The target was a PqqD family protein from Ignicoccus.

Target sequence: MLRAEGEVIRVEGNKALLRKGKRKFEMGLGALLLWEAFKEGATVEEVRAQIIALTGMSRDEAERIVHEFVSIGMKSGLIVAPSP

Starting nanobody, numbered sequentially along the chain: EVQLVESGGGLVQPGGSLRLSCAASGRTFSIKRMAWFRQAPGQEREFVAGILLRYGITLYADSVRGRFTNSRDNSKNTLYLQMNSLRAEDTAVYYCAAATRQSLKRIRRINGYDYWGQGTLVTVSS

A model of the two together, with the target as the first chain:
């Protein structure tokens, strides 16, 4: 189970500005969609299925995109796992 | 508060077309998602088409994909459903729905929507 953390400050055109604590993050709408898919808590598998349903992309493409997003998000703290 | 009013229903022959409109008023800036549902006699209300407004992503039930097109008038608060190649099984009361939360859950479910119109009847009959 992974969960998105932070808040959306604003969305302008095709870019979003998010904040977590003192850090700010700029991302495109594609990344924002992925971040919002984790907002209420989700597994990677659940988000992959939802992204396929929303966009029509292939399973392989969804696996790659979600994996890359989770890797970056966890390093930045925008995606977190429950504490052990 | 959001109010939704559907229009454009009517009687059409199989293979014909209709365009439904849903006019939104009130606190429309708070709307994050909109959808069309339909209910045939003796059936439960079912999802037809939806739109995630921030992303411009449109969704369709399998039974209407390729025949129906969901679109929105950017100038004002109106959701359209273009229905082509109509079949007898498309006969139903069509309802417009709106949600003020951005959640990506329950997009295809009745309980995912907070506001509803009163419906417009579409009859497809030879």
């Amino acid at each position: 189970m992974l969960r998105a953390e932070g808040e959306v400050i604003r969305v302008e055109g095709n870019k979003a500005l998010l904040r977590k604590g003192k850090r700010k993050f700029e991302m495109g709408l594609g990344a924002l969609l992925l971040w919002e898919a984790f907002k209420e808590g989700a597994t990677v598998e659940e988000v992959r299925a939802q992204i396929i349903a929303l966009t029509g992309m292939s399973r392989d493409e969804a696996e790659r995109i979600v994996h890359e997003f989770v890797s970056i998000g966890m390093k930045s703290g925008l995606i977190v796992a429950p504490s052990p | 508060e959001v109010q939704l009013v559907e229009s454009g229903g009517g009687l059409v022959q199989p293979g014909g077309s209709l365009r439904l409109s849903c006019a939104a008023s009130g606190r429309t800036f708070s709307i994050k998602r909109m959808a069309w549902f339909r209910q045939a006699p003796g059936q439960e209300r079912e999802f037809v088409a939806g739109i995630l407004l921030r992303y411009g992503i449109t969704l369709y039930a399998d039974s209407v994909r390729g025949r129906f097109t969901n679109s929105r008038d950017n100038s004002k608060n109106t959701l359209y459903l273009q229905m082509n190649s109509l079949r007898a099984e498309d006969t139903a009361v069509y309802y417009c729905a709106a949600a003020t939360r951005q959640s990506l859950k329950r997009i295809r479910r009745i309980n995912g929507y907070d506001y509803w119109g009163q419906g417009t009847l579409v009859t497809v009959s030879s």

All structures, and every reported gain, loss or neutral effect, were computational estimates rather than measurements.

The first mutant carried Gln102Gly, Arg108Leu and Asn111Ser in the binder's CDR3. Gln102 had grazed target Glu36, while the others had no stable contact. Introduced into the starting design, the initial baseline, these replacements produced a large predicted loss in binding. No reliable pose emerged, which the sparse original contacts did not explain.

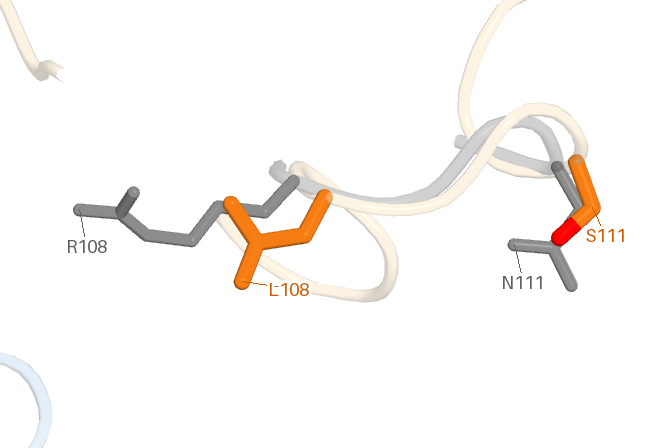
Arg108Leu and Asn111Ser overlaid on the baseline pose, with old side chains gray, new ones orange and no target residue (otherwise blue) near enough to draw. The close-ups each come from a single predicted structure, whose polar contacts are dashed; a bond that most other predictions lack is treated as absent in the text.

Ser103Arg and Lys105Thr altered CDR3 residues hydrogen-bonded to target Glu40 and the target Gly41 backbone, respectively. The predicted affinity roughly equalled that of the baseline, which was retained. Arg103 formed a salt bridge with Glu40, whereas Thr105 only brushed target Gln50, so a gain and a loss may have cancelled.

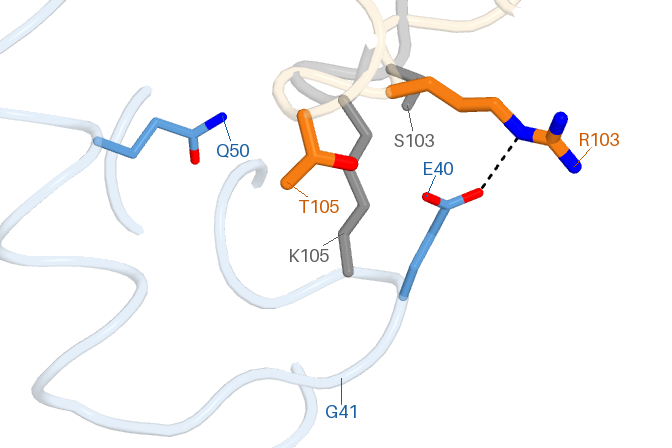
Lys105Thr and Ser103Arg with target Glu40, Gly41 and Gln50.

Ser103Lys was next paired with Arg54Met in CDR2, where the arginine had packed against target Val11 and Leu32 and formed a salt bridge with target Glu36. Predicted affinity was neither appreciably raised nor lowered, and the baseline stood. Met54 kept the packing and added target Leu29, while binder Lys103 lay against target Glu40 and binder Arg106 paired with its charge. These contacts plausibly offset the lost salt bridge.

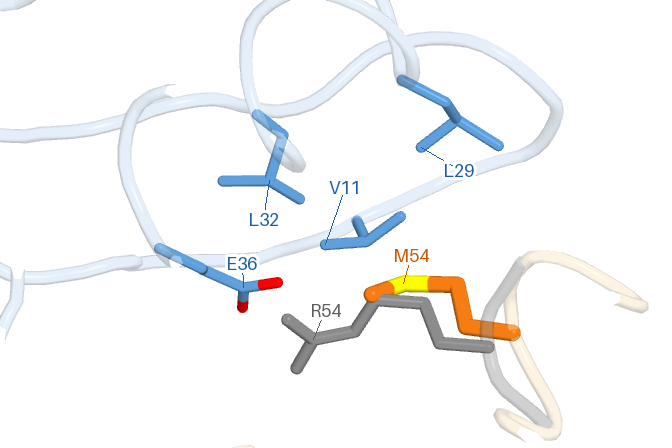
Arg54Met with target Val11, Leu29, Leu32 and Glu36.

Arg54Gly, Leu104Arg and Lys105Tyr followed. In CDR3, Leu104 had rested on target Leu33, Glu36 and Ala37, its backbone hydrogen-bonded to target Gln50. This mutant was predicted to be a much weaker binder and had no dependable pose. Stripping the side chain from position 54 and placing a charge on a largely nonpolar patch were both possible causes.

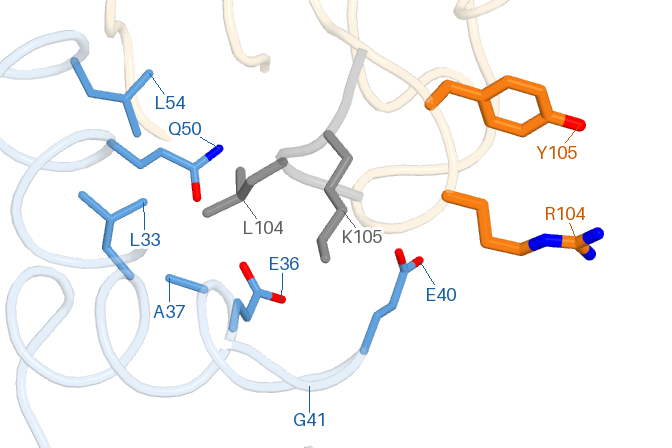
Leu104Arg and Lys105Tyr overlaid on the baseline pose, near target Leu33, Glu36, Ala37, Glu40 and Gly41.

Tyr55Ser was combined with Ser103Asn. In CDR2, Tyr55 had covered the target's helical Leu29, Leu32 and Leu33 and hydrogen-bonded to its Glu36. Predicted affinity fell sharply relative to the baseline. The binder could not be placed with confidence, perhaps because serine was too small to cover those leucines.

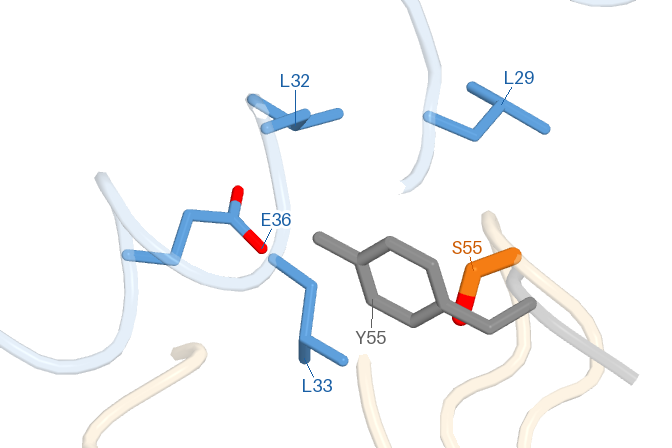
Tyr55Ser with target Leu29, Leu32, Leu33 and Glu36.

Tyr55Leu, Gln102Arg and Lys105Asp changed two neighbors of target Glu36 and the partner of target Gly41. Together they produced a large loss in modelled binding, leaving the pose uncertain. Leucine lacked the tyrosine hydroxyl, and Asp105 may have been repelled by nearby target Glu40.

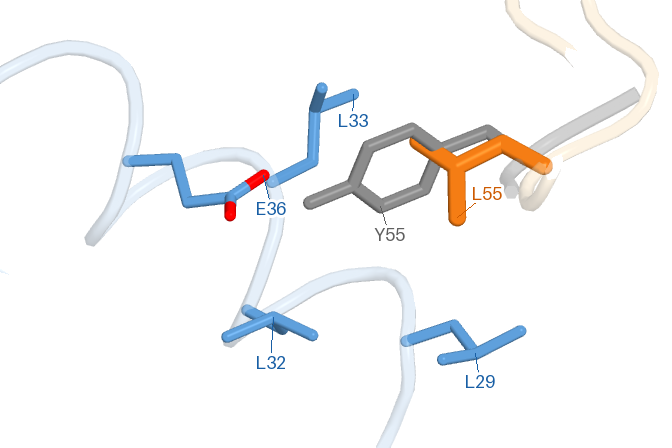
Tyr55Leu overlaid on the baseline pose, with target Leu29, Leu32, Leu33 and Glu36.

Arg54Leu, Tyr55Arg and Leu59Ile altered both CDR2 partners of target Glu36 and a leucine that had packed against target Leu54. The expected affinity trailed the baseline by a wide margin. No credible pose was found; although arginine could in principle pair with Glu36, it probably suited the target's leucines less well than an aromatic ring.

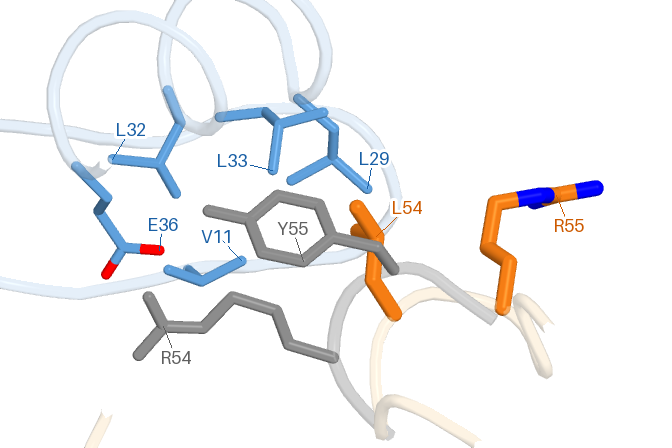
Tyr55Arg and Arg54Leu overlaid on the baseline pose, with target Val11, Leu29, Leu32, Leu33 and Glu36.

Arg54His, Gln102Lys and Leu104Ile each replaced a residue that had touched target Glu36. Predicted affinity was greatly lowered, and the binding mode was unresolved. Histidine was unlikely to preserve the salt bridge, and isoleucine, which branches nearer the backbone, may have fitted poorly against target Leu33 and Ala37.

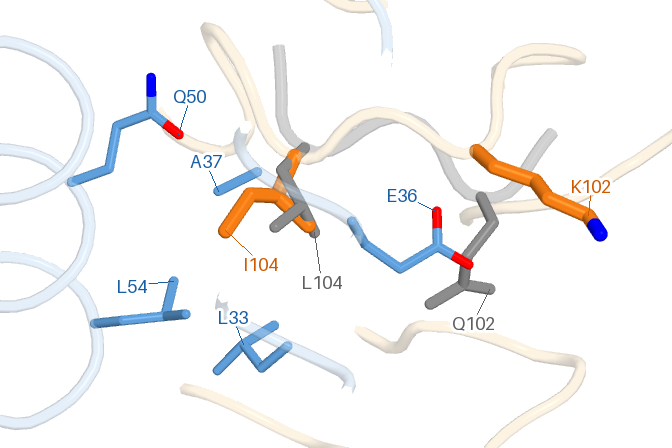
Leu104Ile and Gln102Lys with target Leu33, Glu36, Ala37, Gln50 and Leu54.

Leu52Glu and Leu104Tyr replaced a CDR2 contact with target Leu54 and the CDR3 contact with target Leu33 and Ala37. The mutant was modelled as a far weaker binder than the baseline. It lacked a convincing pose, consistent with a charge beside a hydrophobic residue, an oversized ring at 104, or both.

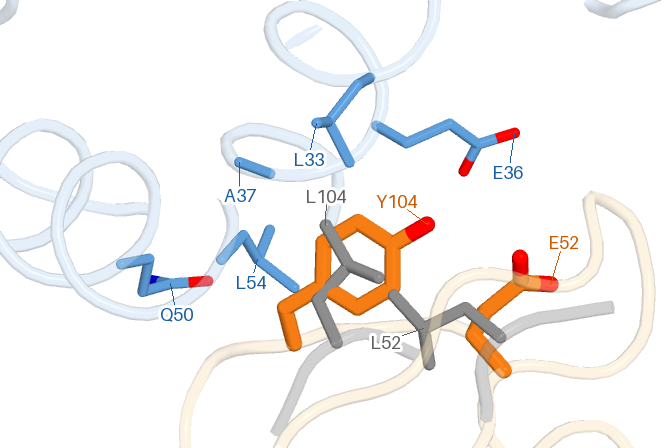
Leu104Tyr and Leu52Glu with target Leu33, Glu36, Ala37, Gln50 and Leu54.

Arg54Leu and Tyr55Ile made aliphatic the pair that had spanned target Val11, Leu29, Leu32, Leu33 and Glu36. Computed affinity fell steeply, and no pose was trustworthy. Neither new side chain could hydrogen-bond to Glu36, suggesting that hydrophobicity alone was insufficient here.

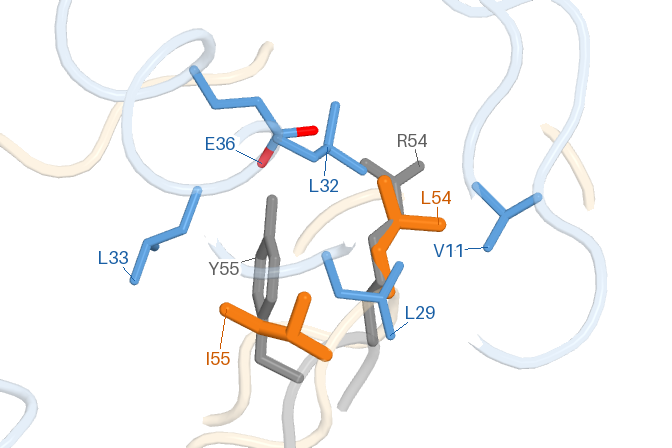
Tyr55Ile and Arg54Leu with target Val11, Leu29, Leu32, Leu33 and Glu36.

Gln102Leu and Asn111Asp replaced the glutamine that had grazed target Glu36 and an asparagine without a stable contact. They produced a gain in predicted binding, and this mutant became the baseline. Leu102 packed against Glu36, presumably on its aliphatic stem, while Asp111 made no lasting contact. Binder Lys105 gained a salt bridge with target Glu46, and binder Leu104 exchanged its contacts with target Glu36 and Gln50 for target Leu54. Closer packing was a likely contributor, although neither replacement was tested alone.

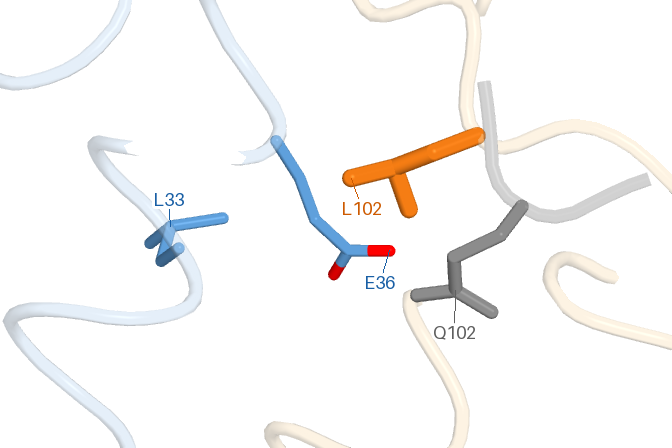
Gln102Leu with target Leu33 and Glu36.

Thr58Pro in CDR2 accompanied Leu102Gly and Asp111Ser; of the old residues, only Leu102 had steadily touched the target, at Glu36. The predicted affinity trailed far behind the new baseline, with no reliable pose. Glycine removed the packing side chain, and proline may have distorted CDR2.

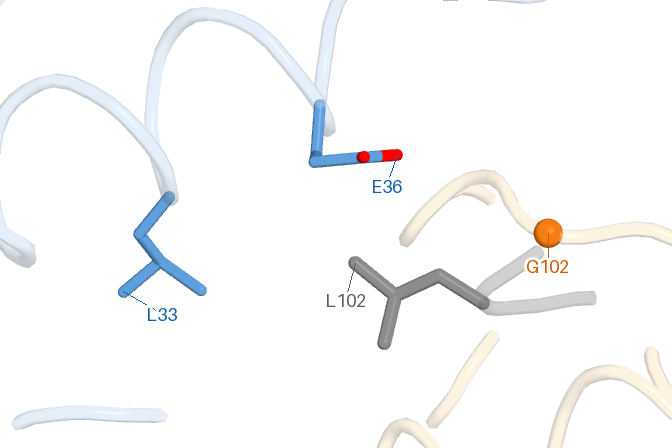
Leu102Gly with target Leu33 and Glu36.

Arg108Met and Ile110Val changed CDR3 residues that had no persistent target contact. Modelled affinity was lowered, and the baseline was kept. Neither new residue engaged the target, so the contacts offered no explanation.

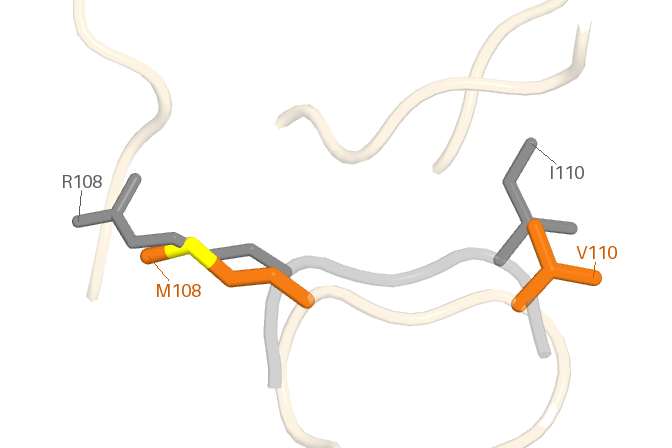
Arg108Met and Ile110Val, with no target residue near enough to draw.

Tyr55Leu, Ile57Val and Arg101Lys came next. In this baseline, Tyr55 had packed on target Leu29 and Leu33 and hydrogen-bonded to Glu36 and the Leu33 backbone; Ile57 had touched target Leu54, and Arg101 in CDR3 had formed a salt bridge with target Glu40. The mutant was predicted to be a much weaker binder. Its pose was undetermined, possibly because of the lost tyrosine hydrogen bonds and reduced packing.

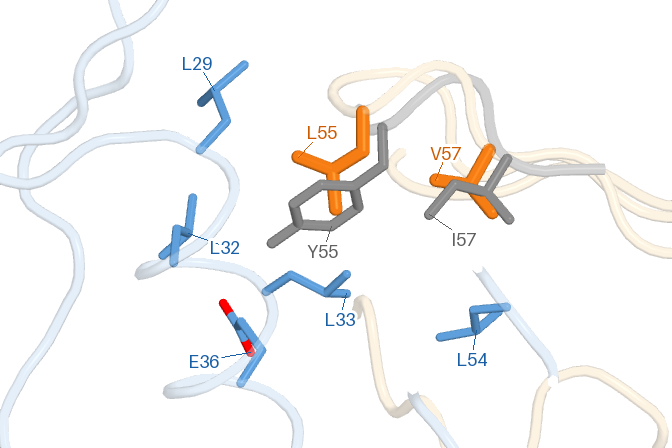
Tyr55Leu and Ile57Val with target Leu29, Leu32, Leu33, Glu36 and Leu54.

Leu52Phe, Ser103Pro and Leu104Phe replaced residues contacting, respectively, target Leu54, target Glu40, and target Ala37, Gln50 and Leu54. Expected affinity fell markedly, and no confident placement resulted. The rings may have crowded Leu54, and proline could not donate serine's hydrogen bond.

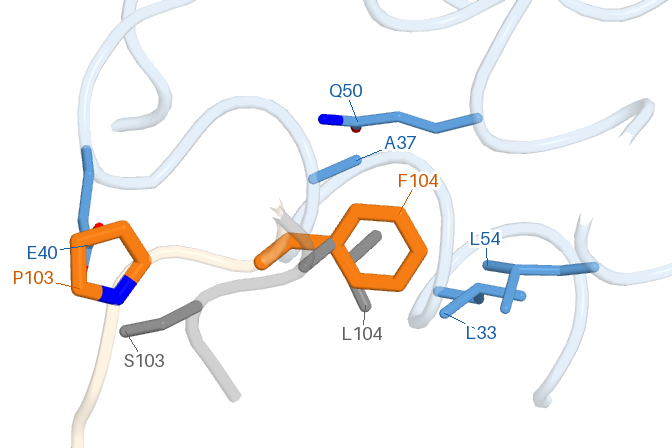
Leu104Phe and Ser103Pro overlaid on the baseline pose, with target Leu33, Ala37, Glu40, Gln50 and Leu54.

Arg54Lys, Tyr55Trp and Arg101Tyr altered both CDR2 partners of target Glu36 and the arginine paired with target Glu40. They produced a large predicted loss in binding and no dependable pose. Retaining charge at 54 and aromaticity at 55 was not enough in this combination, perhaps because the hydrogen-bonding geometry changed or the Glu40 salt bridge was lost.

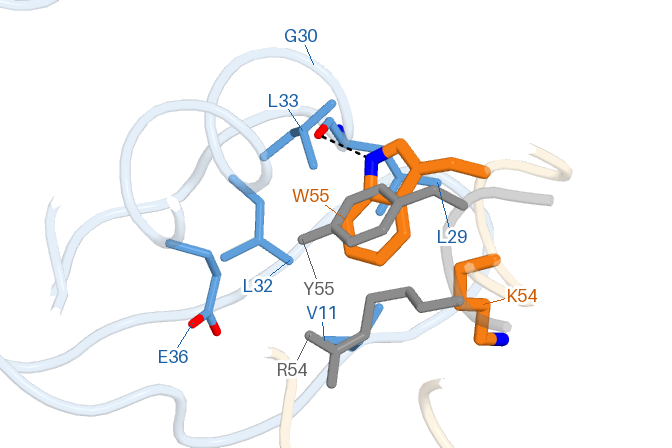
Tyr55Trp and Arg54Lys with target Val11, Leu29, Leu32, Leu33 and Glu36.

Arg33Ala in CDR1 was joined by Thr100Leu and Arg108Met in CDR3, all at positions without stable target contacts. The predicted affinity far exceeded that of the baseline, which this mutant replaced. The pose shifted, and Met108 packed against target Leu54, a contact that binder Leu52 lost. Binder Arg54 left target Val11 and Leu32 to pack on Val8 and hydrogen-bond to the backbone of Val8 and Ile9 in a target strand. Ala33 and Leu100 made no steady contact. Because Arg108Met had appeared earlier in a mutant with lower predicted affinity, these two may have reshaped the loops to bring methionine within reach.

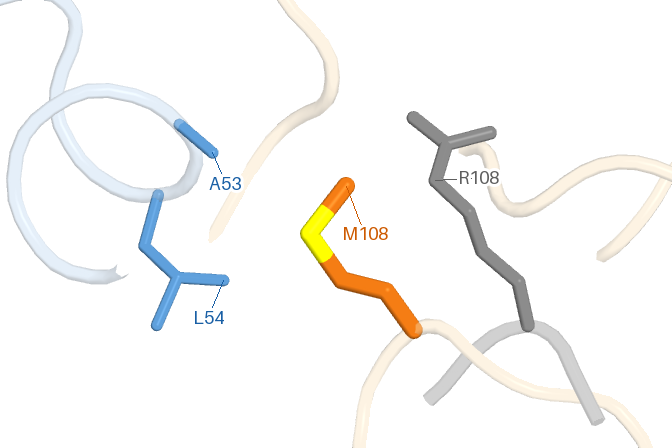
Arg108Met with target Ala53 and Leu54.

Lys105Gly, Arg106Asp and Ile107Val followed. Lys105 had contacted target Glu40 and Gly41, Arg106 had formed a salt bridge with Glu40, and Ile107 had packed on target Leu54. Predicted affinity was greatly lowered, without a credible pose. Turning this basic segment acidic beside Glu40 was a likely cause.

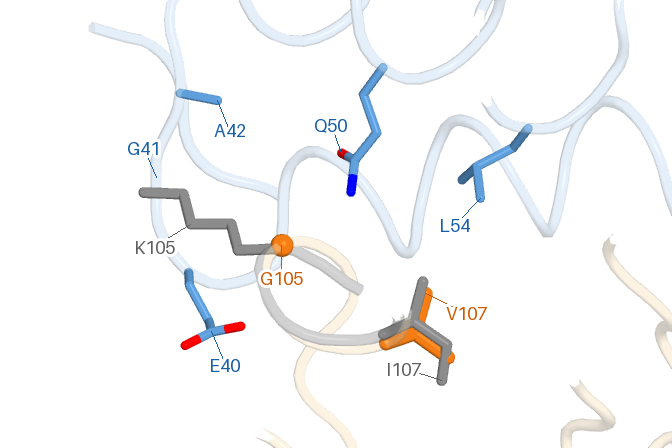
Lys105Gly and Ile107Val overlaid on the baseline pose, with target Glu40, Gly41, Gln50 and Leu54.

Ile57Tyr, Leu102Lys and Met108Val replaced residues packed against, respectively, target Leu29 and Leu33, target Glu36, and target Leu54. The mutant was computed to be a far weaker binder, and its pose was uncertain. Tyrosine may have been too bulky, lysine too polar or valine too short.

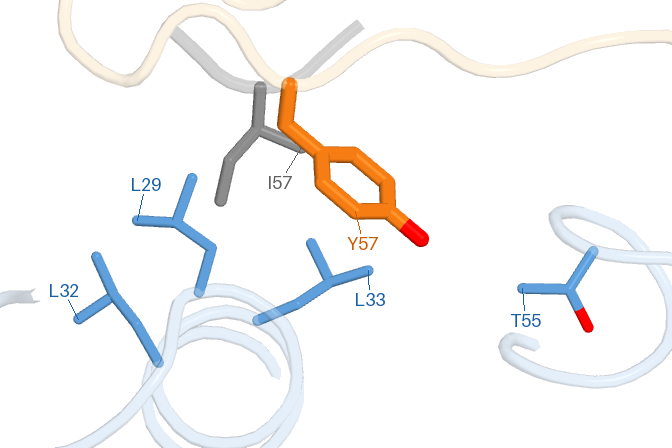
Ile57Tyr with target Leu29, Leu32, Leu33 and Thr55.

The best design therefore carried Arg33Ala, Thr100Leu, Gln102Leu, Arg108Met and Asn111Asp. It had a confidently modelled interface and was predicted to bind far better than the starting nanobody.

Final sequence: EVQLVESGGGLVQPGGSLRLSCAASGRTFSIKAMAWFRQAPGQEREFVAGILLRYGITLYADSVRGRFTNSRDNSKNTLYLQMNSLRAEDTAVYYCAAALRLSLKRIMRIDGYDYWGQGTLVTVSS

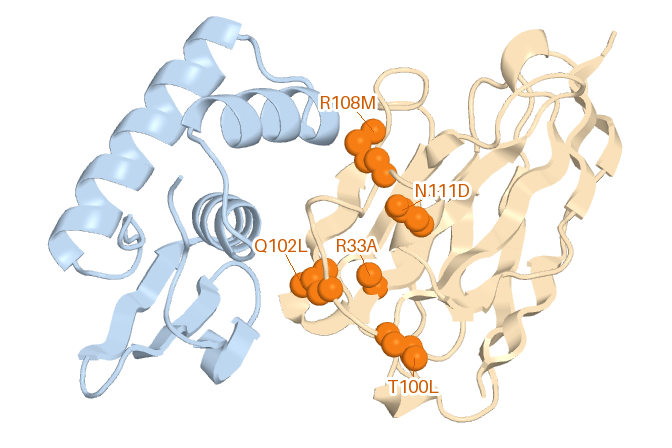
The final complex, with the target pale blue, the binder pale orange and side chains differing from the start as orange spheres.

The predictions favored aliphatic side chains over the target's helical leucines: binder Ile57 and Leu59 around Leu29 and Leu33, and Leu59, Leu104, Ile107 and Met108 around Leu54. At target Glu36 they favored binder Leu102 and Tyr55, whose ring also covered target Val8, Val11 and Leu32. Target Glu40 suited a hydrogen-bond donor or basic residue at 103 and basic residues at 105 and 106. Binder Arg54 and framework Arg65 supplied hydrogen bonds to the target backbone, at Val8 and Ile9 and from Ala53 to Thr55, respectively. The changes to avoid were replacing Tyr55 or Leu104, placing glycine or a basic residue at 102, and introducing acids at 105 or 106. Each always coincided with a large predicted loss, although none was tested alone.